# Mutating a minibinder against ribosomal protein uL11

The binder covers a patch of large ribosomal subunit protein uL11 where a proline-rich loop meets short helices. Prolines and valines make the patch largely nonpolar, with lysines and other polar residues around it. The binder is a 64-residue protein of three helices. All structures and changes in binding here come from computation, not measurement.

Target sequence: MPKENIDALVSGGKATPAPPLGPALSPLGVNVVQVVKEINDKTAMFAGMEVPVKIVVDTDTKKFTVTVGTPPVTSMIKKEMKKEKLATVGEDKIRKSPGSITLEAVIKIAKSKDSIRGSMTSKVKQVLGTCQSGGVLVDEKSPKDVIREISEGKIKIE

Starting binder: GEDEEEEEEDREEMLEYMDEYLEIQENGEDSEELNEAFEEFVYGYISIREFLRRFREIMERRRQ

Predicted structure:
Amino acid sequence: MPKENIDALVSGGKATPAPPLGPALSPLGVNVVQVVKEINDKTAMFAGMEVPVKIVVDTDTKKFTVTVGTPPVTSMIKKEMKKEKLATVGEDKIRKSPGSITLEAVIKIAKSKDSIRGSMTSKVKQVLGTCQSGGVLVDEKSPKDVIREISEGKIKIE
Amino acid sequence: GEDEEEEEEDREEMLEYMDEYLEIQENGEDSEELNEAFEEFVYGYISIREFLRRFREIMERRRQ
């Protein structure tokens, strides 16, 4: 089989040819700088987050593809919080926690995490648990309250 | 602290030099000396800072 798979975790937009990425790629005969540049191009939107990437190299042709995976849940939450803060600049509404994200954003994050098998409700509760640990509100409510509403059937997941 | 900030600056400088190095390779202007320094960096035998220093020196000699 001429195709080789390299899995790596990179800082979005800031991958370099240094170890461990460079030594994994160099023996395969690909242009390491080109691969790293492609990784940075595809992960630029994830600046400030660690992003899993998969590089598939055809060792006969020296062609490669880069597939970007899903960032960690905590990183996605932080990005959504930053987006909400930017949208509310100039408003004088101050929350007691670091900020609030929407339930829609929580659901989107939960859908993007295909690595965990389980019901969509279970995935959403996991993301809400992470929000609770970080002091992040969901639709300006405590994540515990949102979890309760989901369990009571007041909020539909899907 | 200051060590973490210096590493971030070196990484940013490296990203700028990657574009220059790729252009040199595409034009066929890379030298054996430059490629050997890059290989040492790739395998971690020299730091980002040491590689960038050598890159600068090599490019300066070629412009003379």

Each variant is made from the best design so far, the incumbent, and compared with it. Mutations always refer to the binder.

## V42I

If V42I is made, is the predicted binding stronger or weaker?

Prediction: Neither; comparable to before. In helix 2, Val42 rests against the target's Gly22 and Pro23, whereas the slightly larger isoleucine meets Pro17. One nonpolar contact seems to substitute for another, and the starting design stays.

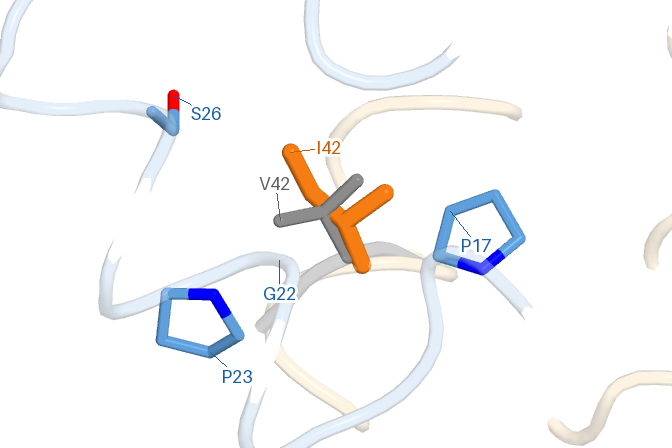
V42I, with the old side chain gray, the new one orange, and target Pro17, Gly22, Pro23 and Ser26 blue. Here and below, any dashes link polar atoms that lie close in one sampled model; the text follows the consensus of the predictions, so the two can differ.

## L15Y and V42M

Does the L15Y, V42M variant show enhanced predicted affinity?

Prediction: No, comparable. Tyr15 in helix 1 hydrogen-bonds to the backbone of target Lys14 and Ala15, and Met42 reaches target Pro17, Gly22, Ser26 and Val32. Binder Glu12 loses its salt bridge to target Lys14, perhaps offsetting these gains. Neither mutation is kept.

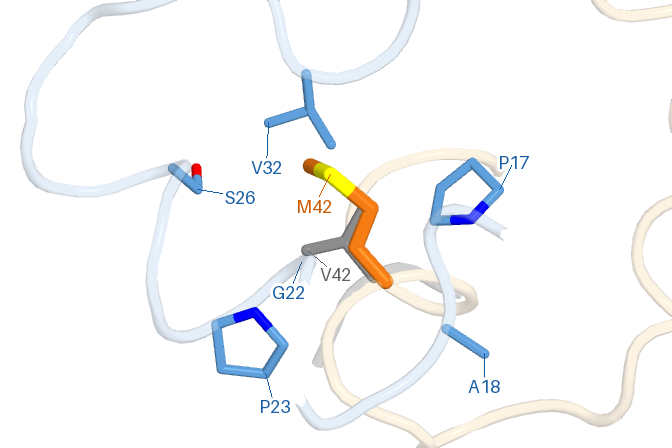
V42M among target Pro17, Gly22, Ser26 and Val32.

## E12D and V42R

Could you say whether E12D with V42R is expected to favor binding?

Prediction: No, unfavorable. Binder Glu12 pairs with target Lys14 beforehand, but the variant cannot be placed reliably. A shorter acid may miss that lysine, or arginine's charge may suit the nonpolar patch poorly.

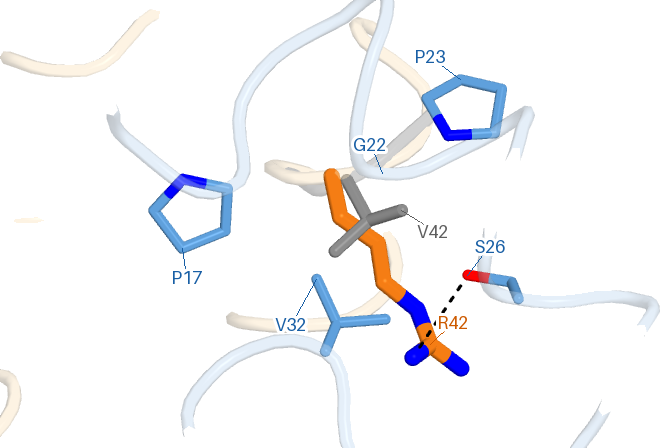
V42R near target Pro17, Gly22 and Pro23.

## L15Y and N27R

Which label fits L15Y with N27R: beneficial, detrimental or neutral?

Prediction: Beneficial, and both are carried forward. Where Leu15 leans on target Lys14, tyrosine hydrogen-bonds to the backbone of target Ala15. Arg27, in helix 1, has no lasting target contact. The gain comes although binder Glu12 loses its salt bridge and binder Arg11 sits near the like-charged target Lys14. Neither mutation can be credited alone.

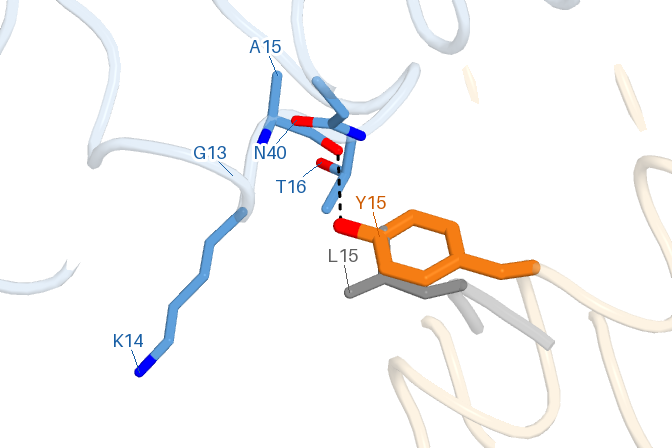
L15Y beside target Gly13, Lys14, Ala15 and Thr16.

## M18W, V42Y and G44V

Would M18W, V42Y and G44V disrupt modelled binding?

Prediction: Yes, severely. The incumbent's Met18 lies against target Pro17, Val33 and Val36, its Val42 against Gly22 and Pro23, and its loop residue Gly44 grazes Pro19. All three replacements add bulk, so crowding may explain why no dependable complex emerges.

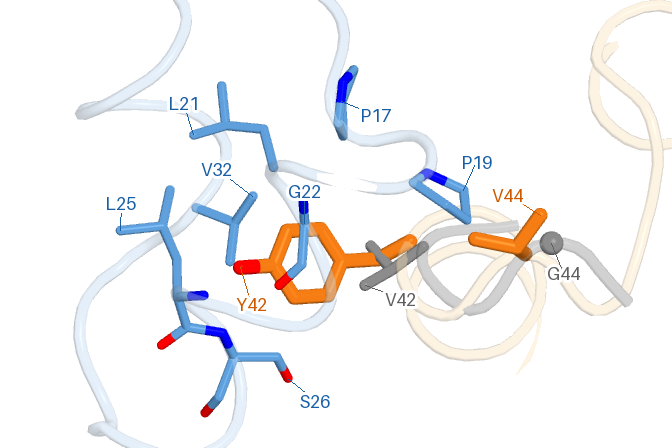
V42Y and G44V laid onto the incumbent's pose, near target Pro17, Pro19 and Gly22.

## Q25M and V42D

Is the Q25M, V42D variant predicted to be a poorer binder than the incumbent?

Prediction: Yes, far poorer, and its placement is uncertain. Methionine lacks the amide with which Gln25, in helix 1, hydrogen-bonds to target Asn31. Aspartate would bring a charge against target Gly22 and Pro23. Either could be costly.

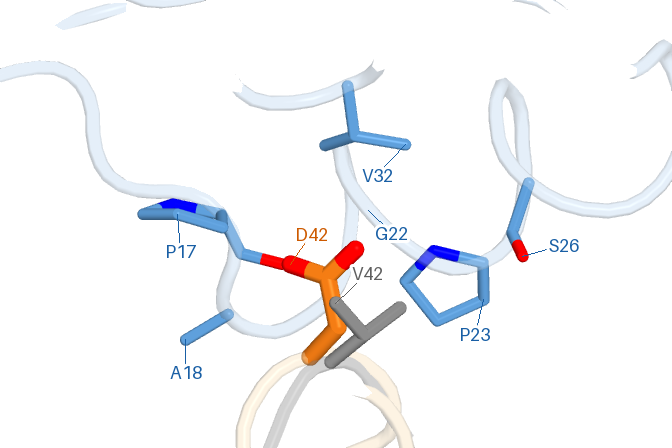
V42D laid onto the incumbent's pose, near target Pro17, Gly22 and Pro23.

## D19E, Q25F and Y43H

With D19E, Q25F and Y43H, would you expect a stronger or weaker binder?

Prediction: Much weaker. The mutations alter Asp19, which pairs with target Lys37, Gln25, which bonds to target Asn31, and Tyr43, which covers target Pro23 and Ser26. Without a trustworthy bound structure, their effects cannot be told apart.

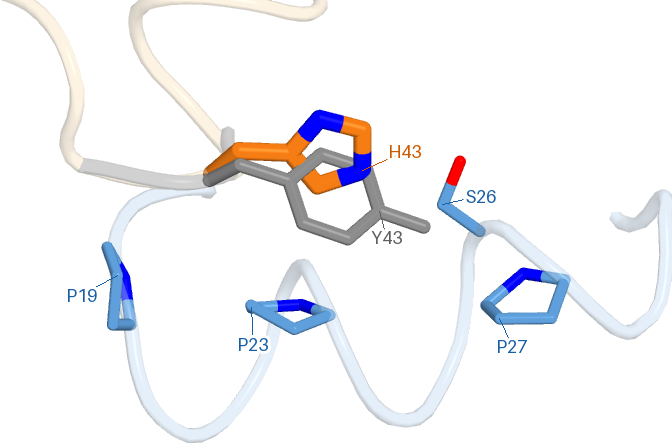
Y43H laid onto the incumbent's pose, beside target Pro19, Pro23, Ser26 and Pro27.

## Q25I and F41M

Do Q25I and F41M enhance computed affinity?

Prediction: No, it is diminished, and the variant settles into no clear position. Isoleucine cannot supply glutamine's hydrogen bond to target Asn31. Flexible methionine may also cover target Pro17 and Ala18 less well than the ring of Phe41.

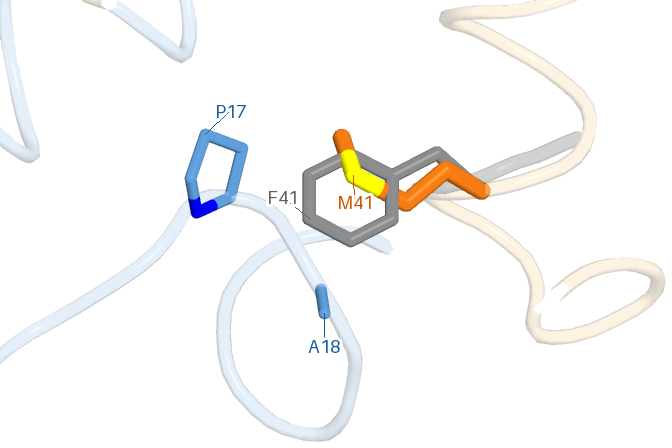
F41M beside target Pro17 and Ala18.

## L52N

May I ask whether L52N is favorable for predicted binding?

Prediction: Yes, highly favorable, and this variant becomes the incumbent. Position 52 lies in helix 3, and neither leucine nor asparagine holds a contact with the target. The contacts do not explain this large gain.

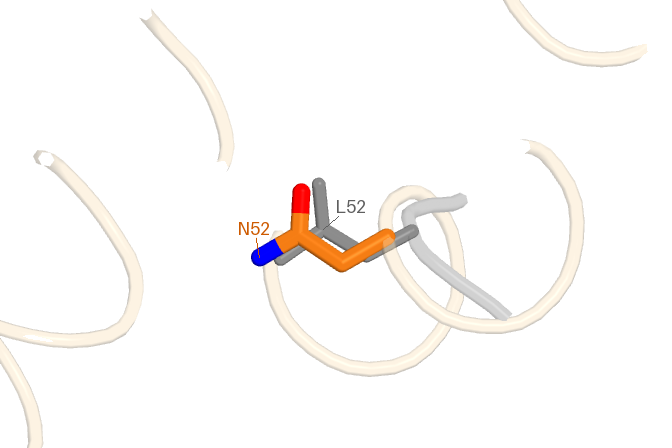
L52N, with no target residue close enough to draw.

## V42I and Y43H

Is V42I with Y43H beneficial, detrimental or neutral?

Prediction: Detrimental. Ile42 again trades target Gly22 and Pro23 for Pro17, while His43 keeps target Pro23 but loses Ser26. Since V42I alone is neutral in the starting design, the smaller ring at 43 is the likelier cause.

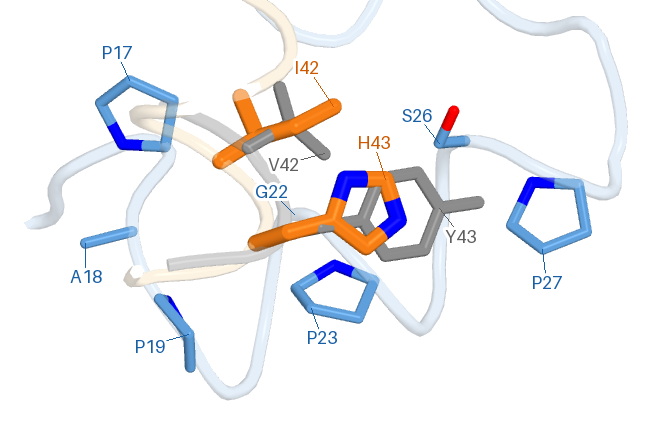
V42I and Y43H facing target Pro17, Gly22, Pro23 and Ser26.

## Y21F, Q25M and I48Y

Would Y21F, Q25M and I48Y be expected to disrupt binding?

Prediction: Yes, badly, leaving no credible arrangement. In the incumbent, Tyr21 only brushes target Val33, and Ile48 in helix 3 skims target Thr16. Removing Gln25's bond to target Asn31 may contribute, as may the lost hydroxyl at 21 or the added bulk at 48.

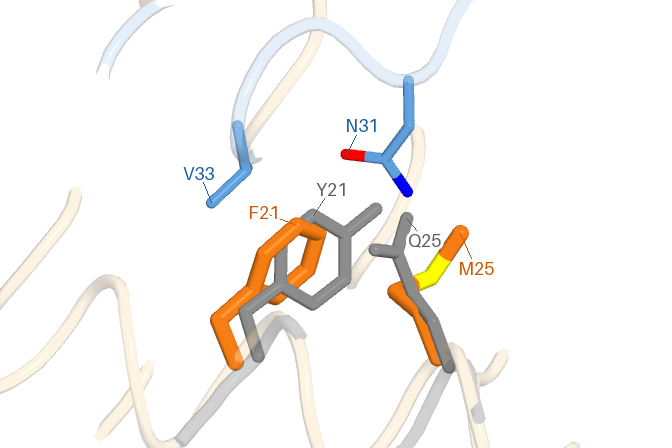
Q25M and Y21F laid onto the incumbent's pose, near target Asn31 and Val33.

## V42F and N52L

Is the V42F, N52L variant modelled as a poorer binder?

Prediction: Yes, much poorer, with its position unresolved. N52L undoes a large gain, which may be explanation enough. Phenylalanine may also be too large for valine's place against target Gly22 and Pro23.

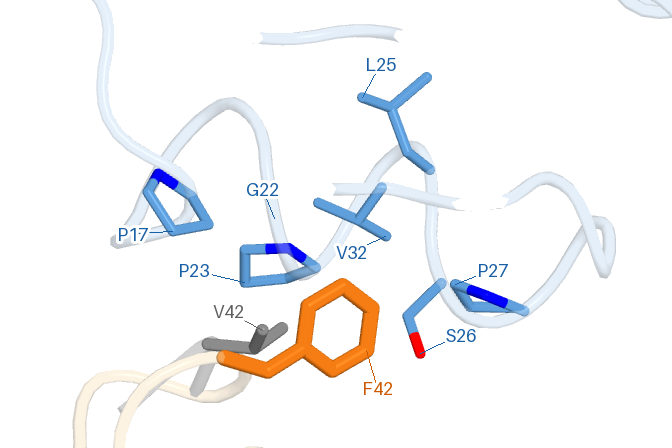
V42F laid onto the incumbent's pose, among target Pro17, Gly22, Pro23 and Val32.

## M14L, V42I and I46V

If M14L, V42I and I46V are made, is computed binding stronger or weaker?

Prediction: Stronger, and all three are kept. Leu14 in helix 1 retains target Thr16 but gives up Pro17, which Ile42 now touches along with Gly22 and Val32. The loop residue at 46 has no stable target contact either way. Binder Leu22 gains target Val33, while binder Phe38 loses target Pro17 and Val32. The benefit may come from this joint repacking.

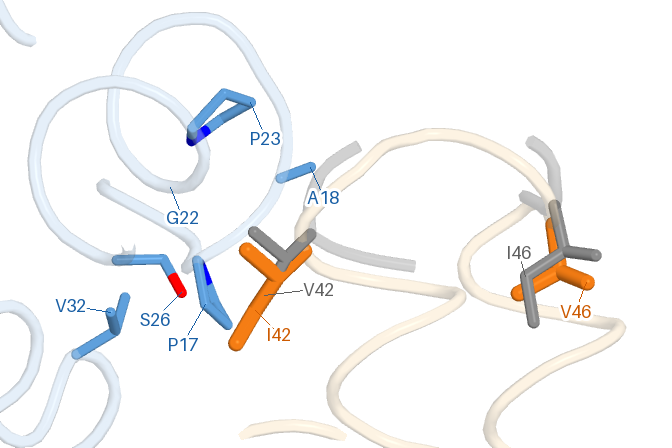
V42I and I46V, with target Pro17, Gly22 and Val32.

## E40A

Does E40A raise predicted affinity over the incumbent?

Prediction: No, comparable, so Glu40 stays. Neither side chain at this helix 2 position engages the target consistently. A hydrogen bond appears between binder Tyr43 and target Ser26 without evident benefit.

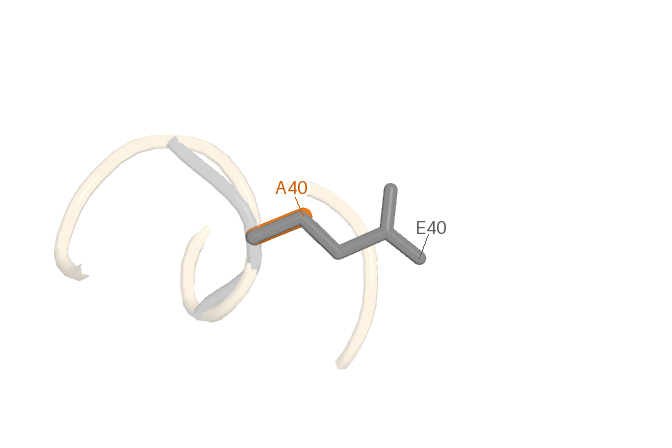
E40A, with no target residue within drawing range.

## Q25M, I42L and Y43Q

Could you tell me whether Q25M, I42L and Y43Q favor modelled binding?

Prediction: No, they are strongly unfavorable. Met25 touches target Val33 in place of the hydrogen bond to Asn31. Leu42 loses target Val32, Gln43 only grazes target Pro19, Pro23 and Ser26, and binder Leu22 leaves target Val33. Binder Phe38 regains target Pro17, apparently too little to compensate.

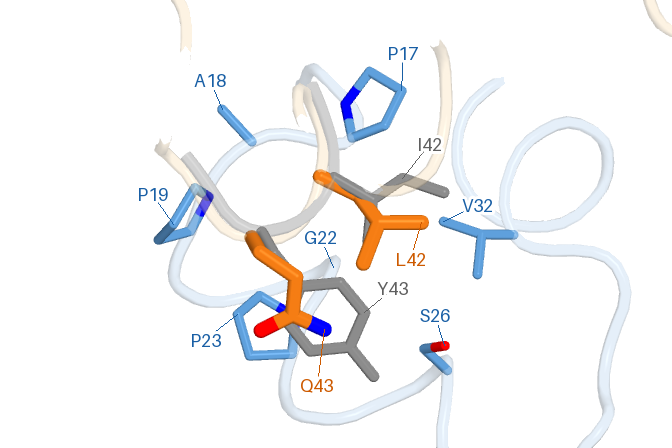
I42L and Y43Q near target Pro17, Pro23, Ser26 and Val32.

## E16R, N35D and E36R

Which describes E16R, N35D and E36R together: beneficial, detrimental or neutral?

Prediction: Beneficial, making this the incumbent. None of these positions in helices 1 and 2 keeps a hold on the target, yet Ile42 gains target Pro23 and Tyr43 hydrogen-bonds to target Ser26. The effect may be indirect, though the same bond brings no gain with E40A.

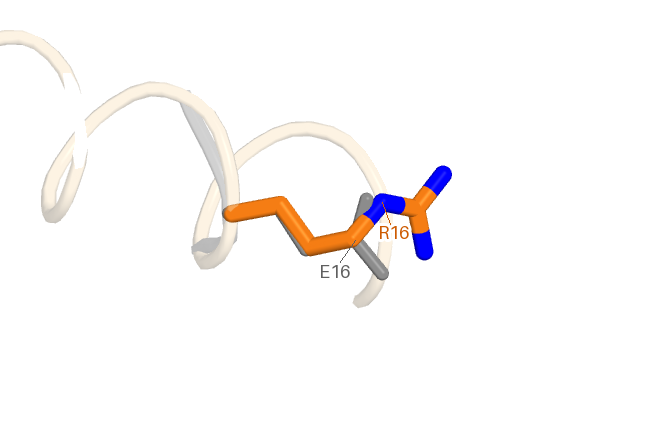
E16R, with no target residue near enough to show.

## M18G, Y21F and Y43S

Would M18G, Y21F and Y43S disrupt predicted binding?

Prediction: Yes, greatly, and no reliable complex results. Glycine removes the side chain that spans target Pro17, Val33 and Val36. Serine removes the ring over target Pro23 and Ser26, and Phe21 drops a hydroxyl from the ring beside target Val33. Lost packing is a plausible cause.

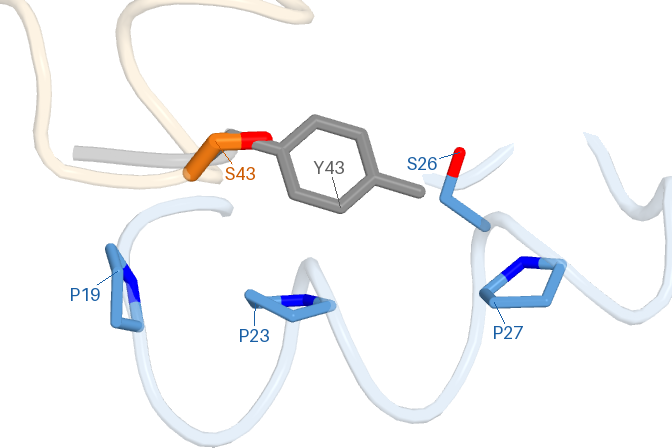
Y43S laid onto the incumbent's pose, beside target Pro23 and Ser26.

## F41L

Is the F41L variant expected to bind more poorly than the incumbent?

Prediction: No, about equally. Leucine in helix 2 covers target Pro17 and Ala18 as phenylalanine does, suggesting that an aromatic ring is dispensable here. Phe41 stays.

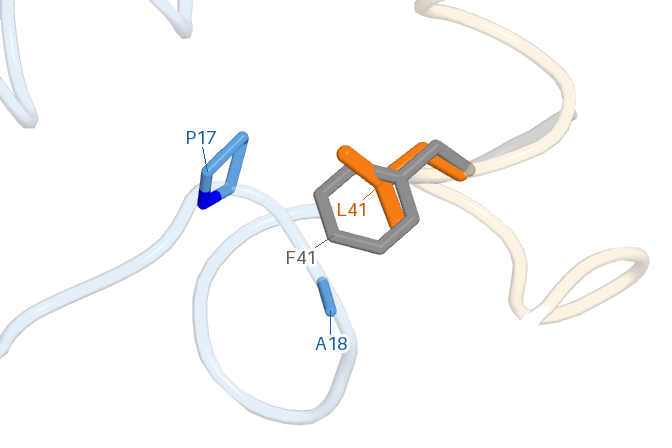
F41L next to target Pro17 and Ala18.

## What does this target want from a binder?

The best design carries M14L, L15Y, E16R, N27R, N35D, E36R, V42I, I46V and L52N. It is predicted to bind far better than the start, through a confidently modelled interface.

Final binder: GEDEEEEEEDREELYRYMDEYLEIQERGEDSEELDRAFEEFIYGYVSIREFNRRFREIMERRRQ

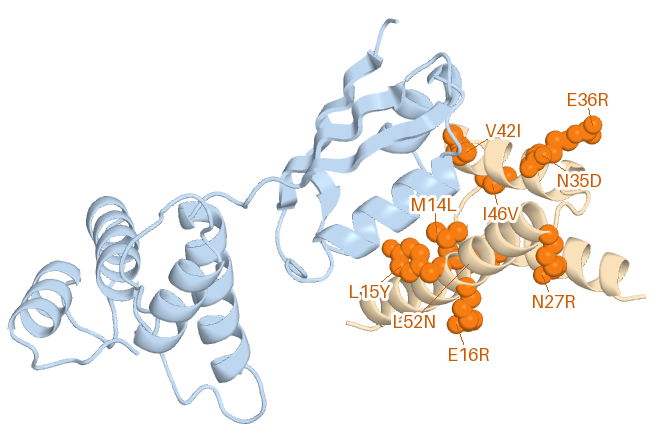
The final complex, with the target pale blue, the binder pale orange, and side chains that differ from the start as orange spheres.

The predictions favor a nonpolar center. Binder Met18, Tyr21, Leu22 and Phe38 gather around target Val33, and Leu14 meets target Thr16. Phenylalanine or leucine at 41 covers target Pro17 and Ala18, while Ile42 fits among target Pro17, Gly22, Pro23 and Val32. Valine and methionine also appear tolerated at 42.

Around that center, they favor polar partners: binder Tyr15 for the backbone of target Lys14 and Ala15, Asp19 for target Lys37, Gln25 for target Asn31, and Tyr43 for target Ser26, with its ring on Pro23.

They disfavor variants that replace Met18, Tyr21, Gln25 or Tyr43, or put a charged residue, an aromatic ring or leucine at 42, although these changes always come with others. Positions outside the interface matter too: asparagine is strongly favored over leucine at binder position 52, for reasons the contacts do not reveal.